Interviewer: How does a small protein grip a helical surface where greasy side chains sit among charged and polar ones? That is the problem posed by this target, a MarR family transcriptional regulator from Kangiellaceae.

The target sequence is: MPDSINKHSEVAEKLHRVAIYLLRNTKKHDQESGLTPERLSLLSILVYIGPQTINSLAEMEQVSAPAITRTVKSLEKQGYVIKSRSKTDQRVVYVAPTRKSQQLLDETQRKRVDRIEHLLEGAAEEDLKQLKAAMIILEKQIVNNVL

The starting minibinder, 77 residues long, is: MSRRRARRIRRRVERYLRRKAAERGLSSPRAALQALIYAGSRGAFIEMLEAVQDDDDDDEEVTVQEFKEVLKDILAE

Co-folded model of the target and the binder:
């Protein structure tokens, strides 16, 4: 097999193992919120990207619009989201995050970042620079493959 | 792609990203782009590309490759 194929496979395996480790080591904090991974994912879209329609959320999450509607209704009852109408078209309903959901995700992110920061304790400044550069490379590869 | 064309496309993309950043209290177009990447939503990138196409009647259609190159330039800064 060509050497470039072996290098891609080796890097992919390392990325997968590191991603699984990080997920396992931060997932316990997510469960302390009392929300399922699916609900946290939907709230993350709303908090970090902004208000969305039901159909947009369904497309983003790759689930049915009825499933999103049920989840949104539950989150609205819990105070995590509100429905709002477009100023230019009252028929368009956006799902928007509340302050409660913003605070929940900020706390969740801070706890995840603190755990990862602890993992990086003692790393040399040069190693941290290399890690940062590697993350930018990964972001560019994600952009290359998004469409 | 010429430098002039890249700058035109970048201004359109940054206009879109600035609007998204302002809607959500994010500090910059780069921060808005990173949030889209972390959300993992293909649909959000399609929406952005379509918005960039709608800004100017005089230009040739922006290709997916040109769009991706501009996004990567924003990330690199």
């Amino acid at each position: 097999m060509p050497d470039s194929i072996n290098k891609h496979s080796e890097v992919a395996e390392k990325l997968h193992r590191v991603a699984i480790y990080l997920l396992r080591n931060t997932k316990k904090h997510d469960q302390e919120s009392g929300l399922t991974p699916e609900r946290l994912s939907l709230l993350s879209i709303l908090v970090y990207i902004g208000p969305q329609t039901i159909n947009s959320l369904a497309e983003m999450e790759q689930v049915s619009a009825p499933a999103i509607t049920r989840t949104v209704k539950s989150l609205e009852k819990q105070g995590y989201v509100i429905k709002s109408r477009s100023k230019t078209d009252q028929r368009v309903v956006y799902v928007a995050p509340t302050r409660k959901s913003q605070q929940l995700l900020d706390e969740t992110q801070r706890k995840r970042v603190d755990r990862i920061e602890h993992l990086l304790e003692g790393a040399a400044e040069e190693d941290l620079k290399q890690l940062k550069a590697a993350m930018i490379i990964l972001e560019k590869q994600i952009v290359n493959n998004v469409l | 792609m010429s430098r002039r064309r890249a700058r035109r496309i970048r201004r359109r993309v940054e206009r879109y990203l600035r609007r998204k950043a302002a809607e959500r209290g994010l500090s910059s177009p780069r921060a808005a782009l990173q949030a889209l990447i972390y959300a993992g939503s293909r649909g959000a990138f399609i929406e952005m590309l379509e918005a960039v196409q709608d800004d100017d009647d005089d230009d040739e259609e922006v290709t997916v490759q040109e769009f991706k190159e501009v996004l990567k330039d924003i990330l690199a800064e």

Designer: It has to cover hydrophobic groups while leaving polar ones with water or a partner. At the start, binder helices 1 and 2 meet the target around Ile49, and the following loop touches target Met60. Helices 2, 3 and 4 meet the target's C-terminal stretch, from Glu139 to Leu147. All the structures here are predictions, and every verdict on binding is computed from their interfaces rather than measured.

Interviewer: What happens with V64I and K68R together?

Designer: This mutant is predicted to be deleterious, so the starting design stays. Both positions are in helix 4. Isoleucine keeps valine's contact with target Leu147, whereas arginine loses lysine's contact with it and adds a hydrogen bond to the backbone of target Val146. Farther away, binder Leu36 and Ala39 let go of target Ile49. Lost hydrophobic contact may be the cost, but neither replacement can be blamed alone.

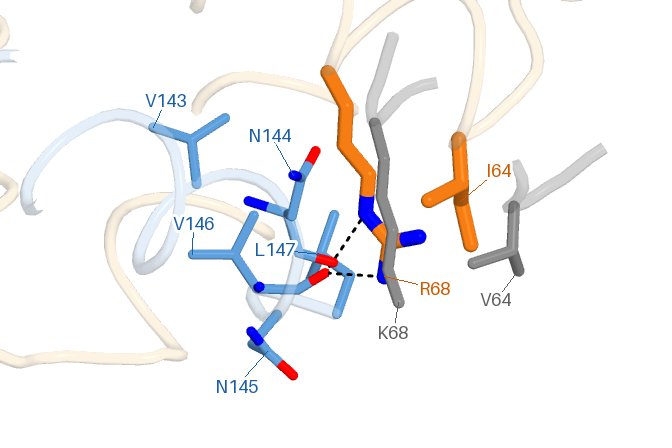
K68R and V64I are shown with old side chains in gray, new ones in orange, and target residues Val143 through Leu147 in blue. Each close-up shows one of several predicted models, with close polar atoms joined by dashes; some don't hold up in repeat predictions, and the text doesn't count them.

Interviewer: And R24K, in helix 1?

Designer: It is predicted to be neutral and is not kept. Arginine touches target Ile49 and hydrogen-bonds to the backbone of Val47. Lysine lies against target Tyr48 and Ile49 and bonds to the Ile49 backbone, so one long, positive side chain apparently substitutes for another.

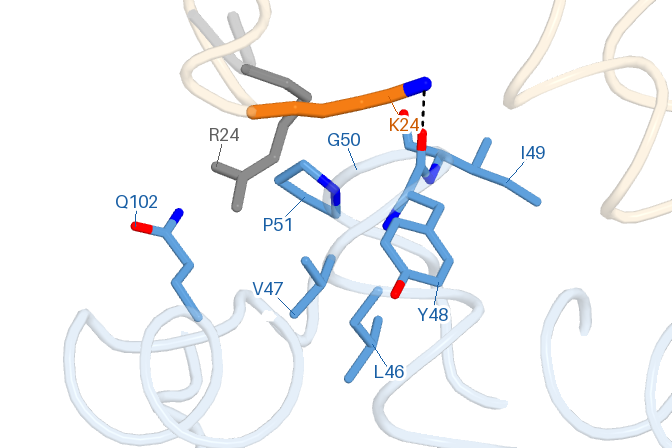
R24K is shown with target residues including Val47, Tyr48 and Ile49.

Interviewer: What about A39I, in helix 2?

Designer: That replacement is predicted to be beneficial, and the mutant becomes the best design so far. Alanine reaches only target Ile49, while isoleucine also meets Ser44 and Tyr48. The larger, branched hydrocarbon probably fills space that a methyl group leaves open, shielding more of this patch from water.

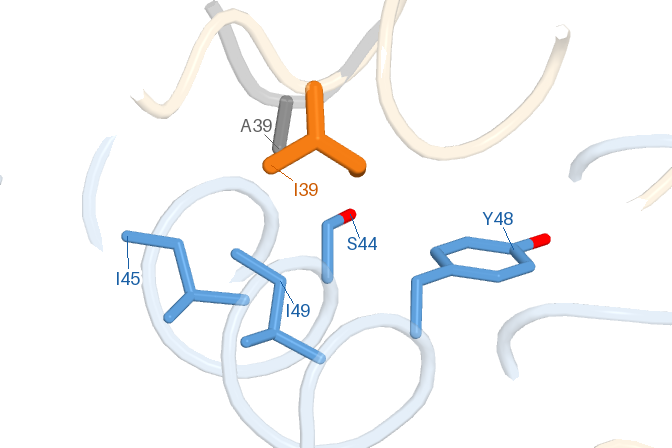
A39I appears beside target Ser44, Ile45, Tyr48 and Ile49.

Interviewer: How does G43L fare on that background?

Designer: The prediction is neutral, so glycine stays. This helix 3 position goes from having no steady partner to resting against target Met60. Leucine suits methionine chemically, but an added contact need not improve a design.

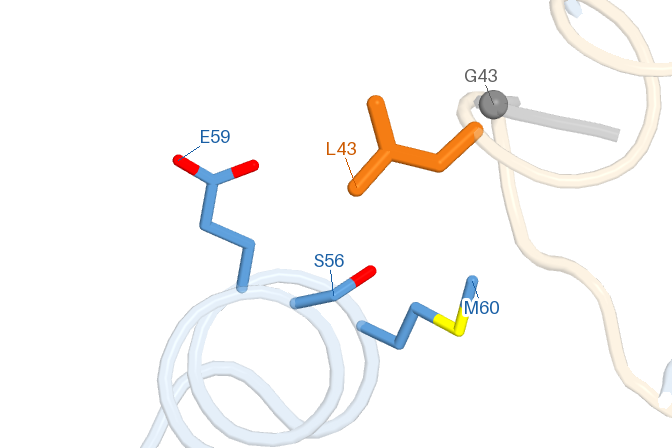
G43L is drawn with target Ser56, Glu59 and Met60.

Interviewer: What does Y38R do?

Designer: It is also predicted to be neutral and is left behind. In helix 2, tyrosine touches and hydrogen-bonds to target Glu139. Arginine instead bonds to target Tyr48 and Gln109 and leans on Tyr48, while binder Gln34 loses its packing against Glu139. The gains and losses seem to cancel.

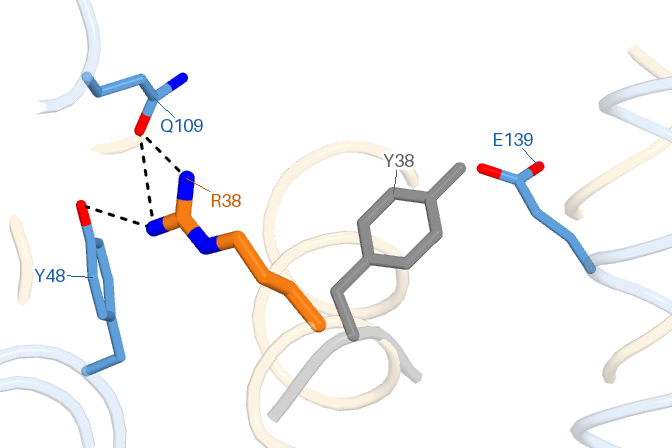
Y38R is shown with target Tyr48, Gln109 and Glu139.

Interviewer: Suppose Q34G comes with K72N?

Designer: Together they are predicted to be neutral, and neither is retained. Glycine in helix 2 gives up glutamine's hydrogen bond and contact with target Glu139. In helix 4, asparagine still touches target Lys140 and bonds to Asn144, but no longer reaches Val143, which binder Phe45 picks up. That may compensate for some of the loss.

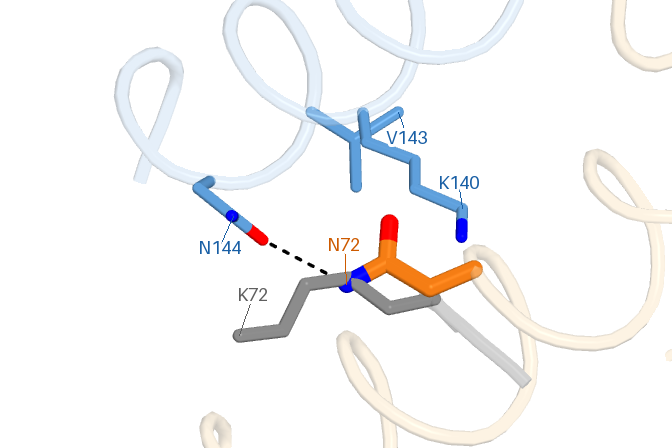
K72N appears with target Lys140, Val143 and Asn144.

Interviewer: And Y38F?

Designer: Neutral is the prediction again, and tyrosine stays. Without the hydroxyl, the hydrogen bond to target Glu139 disappears and the ring has no consistent partner. As with arginine here, that bond looks dispensable.

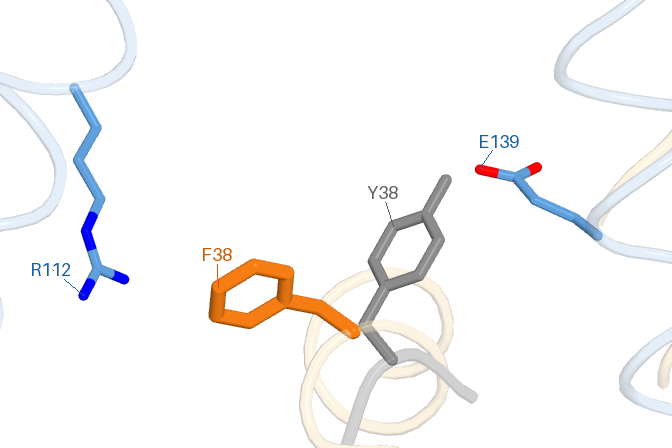
Y38F is drawn with target Arg112 and Glu139.

Interviewer: What comes of I46V with K68L?

Designer: This mutant is predicted to be strongly deleterious and is dropped. Beforehand, Ile46 in helix 3 touches target Leu147, while binder Lys68 lies along target Val143, Asn144 and Leu147 and bonds to the Asn144 backbone. Afterward, the binder cannot be placed reliably, so its new contacts are unknown. Leucine's side chain cannot make that hydrogen bond, and valine has less reach than isoleucine; either or both could matter.

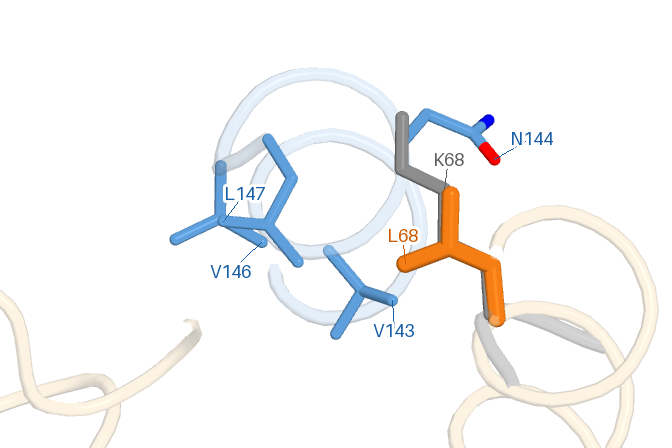
K68L is shown with the mutant laid onto the earlier design's pose, beside target Val143, Asn144, Val146 and Leu147.

Interviewer: How about K72M and L75K, both in helix 4?

Designer: The pair is predicted to be deleterious and is not carried forward. Methionine keeps contact with target Lys140 and Val143 but loses lysine's bond to Asn144. At position 75, leucine touches target Glu139 and Lys140, whereas lysine forms a salt bridge with Glu139 and leaves Lys140. Binder Gln34 also loses Glu139, amid other shifts. The new charge pair may not repay those losses, though the replacements' effects cannot be separated.

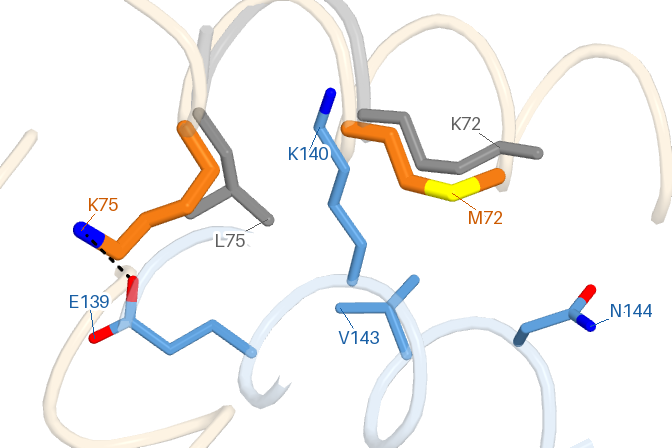
K72M and L75K appear with target Glu139, Lys140, Val143 and Asn144.

Interviewer: What is the result for L36Y?

Designer: It is predicted to be beneficial, and it joins A39I in the best design so far. Leucine in helix 2 only grazes target Ile49, while tyrosine settles against it, plausibly because the ring offers a broader surface. Binder Tyr38 and Ser41 also gain contact with target Tyr48 and Met60, respectively, although binder Arg42 loses target Leu147.

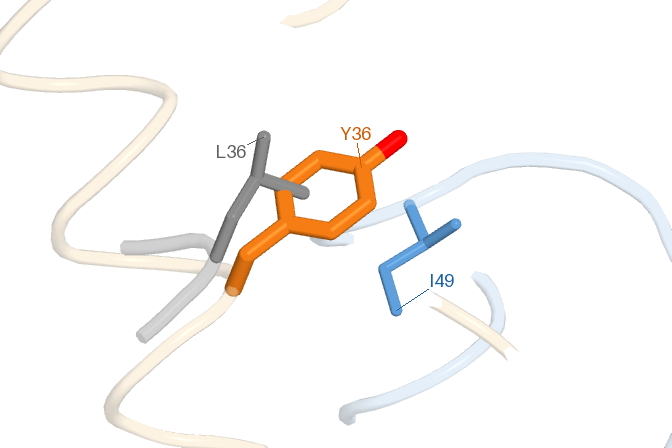
L36Y is shown beside target Ile49.

Interviewer: And V70A?

Designer: The predicted effect is neutral, so valine remains. Neither side chain at this helix 4 position steadily touches the target. Binder Ile39 loses contact with target Tyr48, at no evident cost.

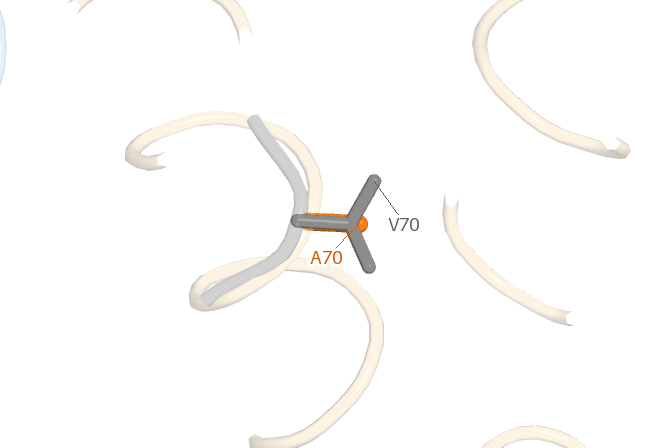
V70A is shown with no target residue close enough to draw.

Interviewer: What happens when I9V accompanies E47Q?

Designer: This combination is predicted to be beneficial, and both enter the best design so far. Position 9, in helix 1, has no steady target contact either way. In helix 3, glutamate merely brushes target Gln52, Ser56 and Met60, whereas glutamine hydrogen-bonds to Gln52. Binder Arg42 also regains target Leu147. An uncharged amide that both donates and accepts hydrogen bonds may suit this spot, but an indirect contribution from I9V cannot be excluded.

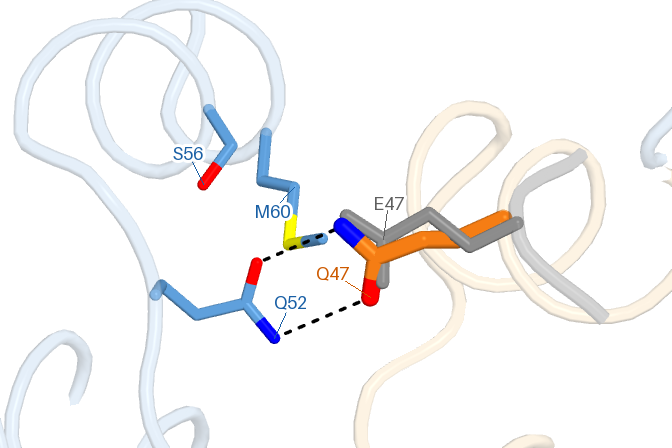
E47Q is drawn with target Gln52, Ser56 and Met60.

Interviewer: How does I37V compare?

Designer: It is predicted to be neutral, and isoleucine stays in helix 2. The shorter valine holds on to target Glu139 and Ile142 but misses Val143. Binder Tyr38 also loses target Tyr48 and Arg112, and binder Leu75 loses target Lys140. The contacts do not explain why these losses are tolerated.

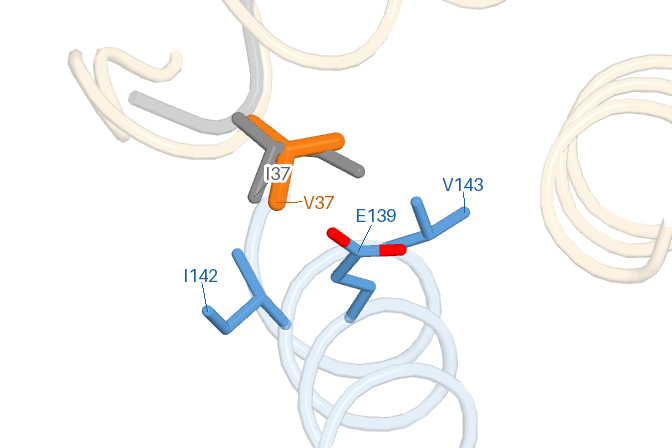
I37V appears beside target Glu139, Ile142 and Val143.

Interviewer: What about E14L?

Designer: That mutant is predicted to be neutral and is set aside. It removes a charge from helix 1, where neither residue engages the target consistently.

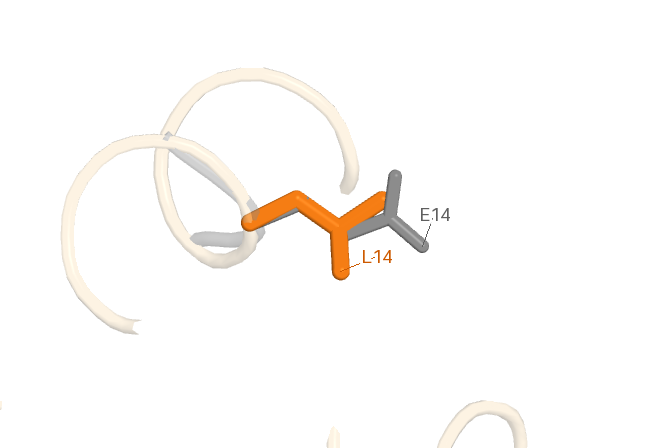
E14L is shown without target residues, as none is near enough.

Interviewer: And G43L paired with Q65R?

Designer: The prediction for the pair is neutral, so neither is adopted. Glycine only skims target Glu59 and Met60, while leucine presses against both and Ser56. Position 65, in helix 4, has no steady partner before or after. This agrees with the earlier result for G43L alone.

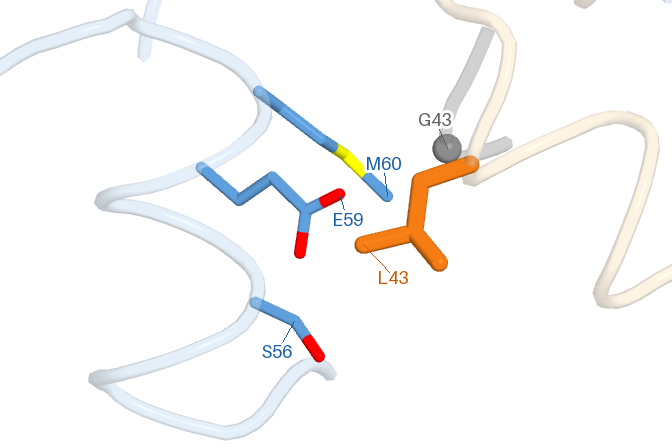
G43L is shown near target Ser56, Glu59 and Met60.

Interviewer: What does K72H bring?

Designer: Histidine is predicted to be neutral here, and lysine is retained. Like lysine, it touches target Lys140 and Val143 and hydrogen-bonds to Asn144, and it adds a bond to the Lys140 backbone. Nearby, binder Ile46 loses target Leu147, and binder Arg42 rearranges along the target's end. Preserving the Asn144 bond may be why both histidine and asparagine are tolerated.

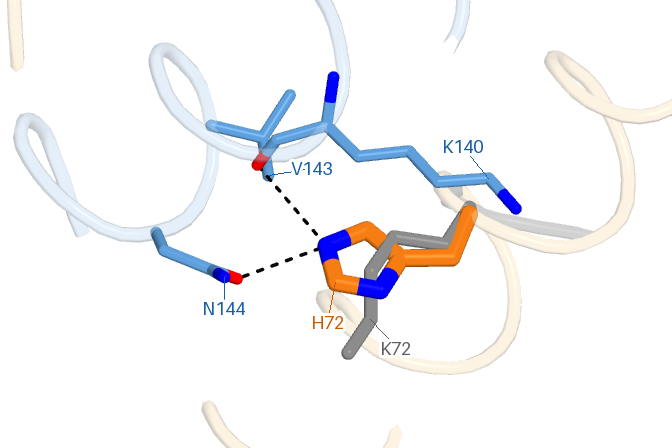
K72H is drawn with target Lys140, Val143 and Asn144.

Interviewer: How do D54A and D56P turn out?

Designer: They are predicted to be neutral together and are not kept. Position 54 is in helix 3 and position 56 in the following loop. Neither has a lasting target contact before or after, which may be why losing these charges matters little.

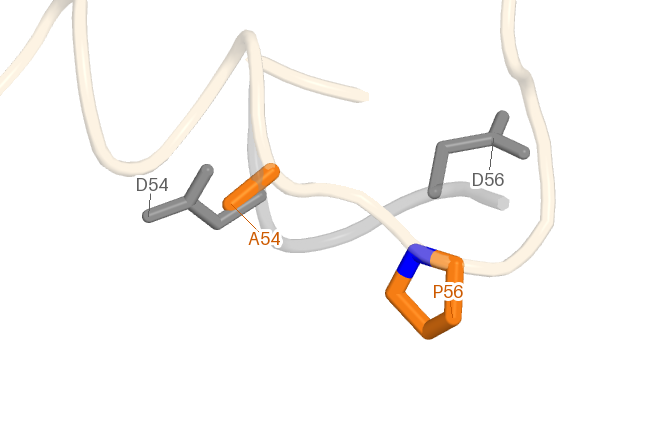
D54A and D56P appear with no target residue within drawing range.

Interviewer: What about S41F with F67V?

Designer: This mutant is predicted to be deleterious and is discarded. In the loop, serine touches target Met60, but phenylalanine meets Ile142, Val143 and Val146 instead. In helix 4, valine loses the contact that Phe67 makes with target Leu147. Binder Lys68 gains target Val146, yet binder Ile37, Tyr38 and Ile39 lose target Val143, Arg112 and Ile45, respectively. The new ring may disturb helix 2, the missing ring may leave a gap, or both.

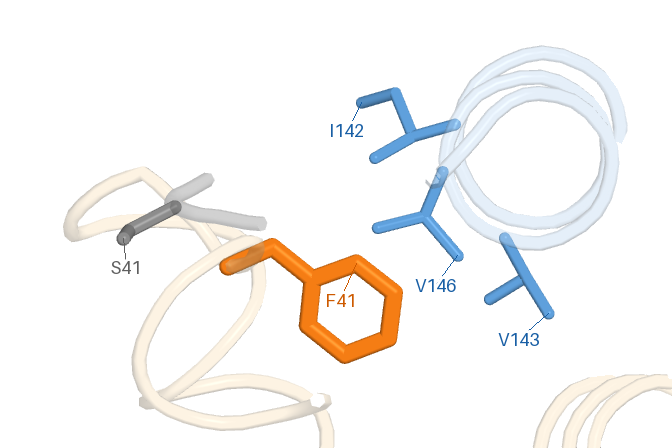
S41F is shown with the old binder laid onto the new pose, beside target Ile142, Val143 and Val146.

Interviewer: And R24I with G43K?

Designer: The outcome is predicted to be neutral, and neither is carried forward. Isoleucine keeps arginine's contact with target Tyr48 but forfeits its salt bridge to Asp106. Lysine, where glycine makes only glancing contact, reaches target Ser56, Glu59 and Met60 and forms a salt bridge with Glu59. One charge pair may offset the other.

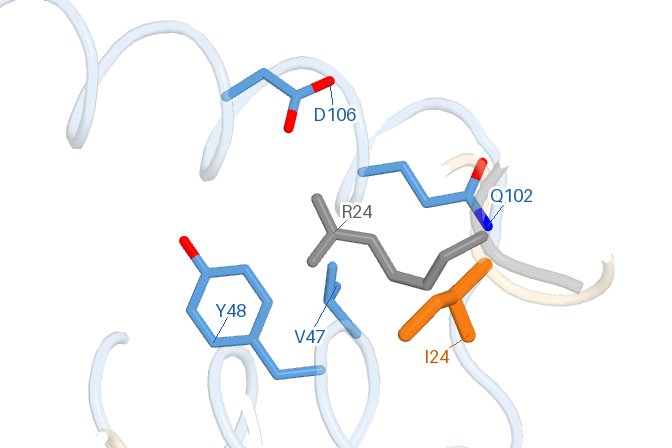
R24I appears with target Val47, Tyr48, Gln102 and Asp106.

Interviewer: Which design is best overall?

Designer: The one carrying I9V, L36Y, A39I and E47Q. Together these are predicted to be strongly beneficial relative to the start, and the interface is modelled with confidence.

Its sequence is: MSRRRARRVRRRVERYLRRKAAERGLSSPRAALQAYIYIGSRGAFIQMLEAVQDDDDDDEEVTVQEFKEVLKDILAE

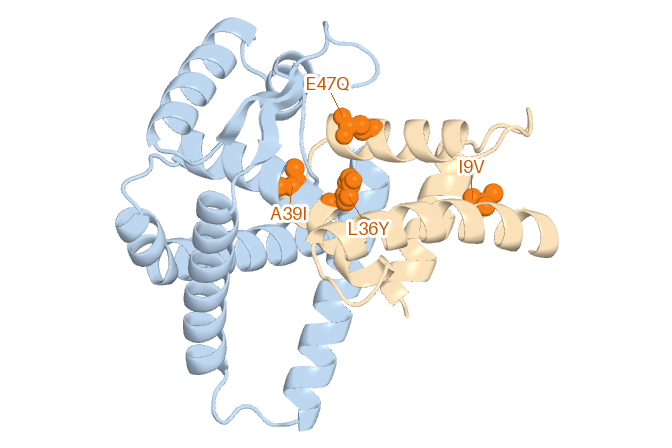
The whole final complex is shown with the target in pale blue, the binder in pale orange, and side chains that differ from the start as orange spheres.

Interviewer: So what does this target want from a binder?

Designer: The predictions favor larger, mostly hydrophobic side chains on helix 2, with binder Tyr36 against target Ile49 and binder Ile39 against target Ser44, Ile45 and Tyr48. Each is supported by a single replacement. They also favor an amide at binder position 47 facing target Gln52, though that evidence is shared with I9V.

At the target's C-terminal end, they favor keeping the original arrangement. Binder Phe45, Ile46, Val64 and Phe67 surround target Leu147, binder Ile37 and Leu71 cover target Val143, and binder Leu75 lies along target Glu139 and Lys140. Binder Lys68 and Lys72 combine long hydrocarbon stems with hydrogen bonds at target Asn144, and position 72 accepts other polar side chains that keep its bond.

Binder positions 24, 38 and 43 tolerate the alternatives tried without predicted gain. What the predictions disfavor are the pairs that disturb the C-terminal grip: V64I with K68R, K72M with L75K, S41F with F67V and, most of all, I46V with K68L.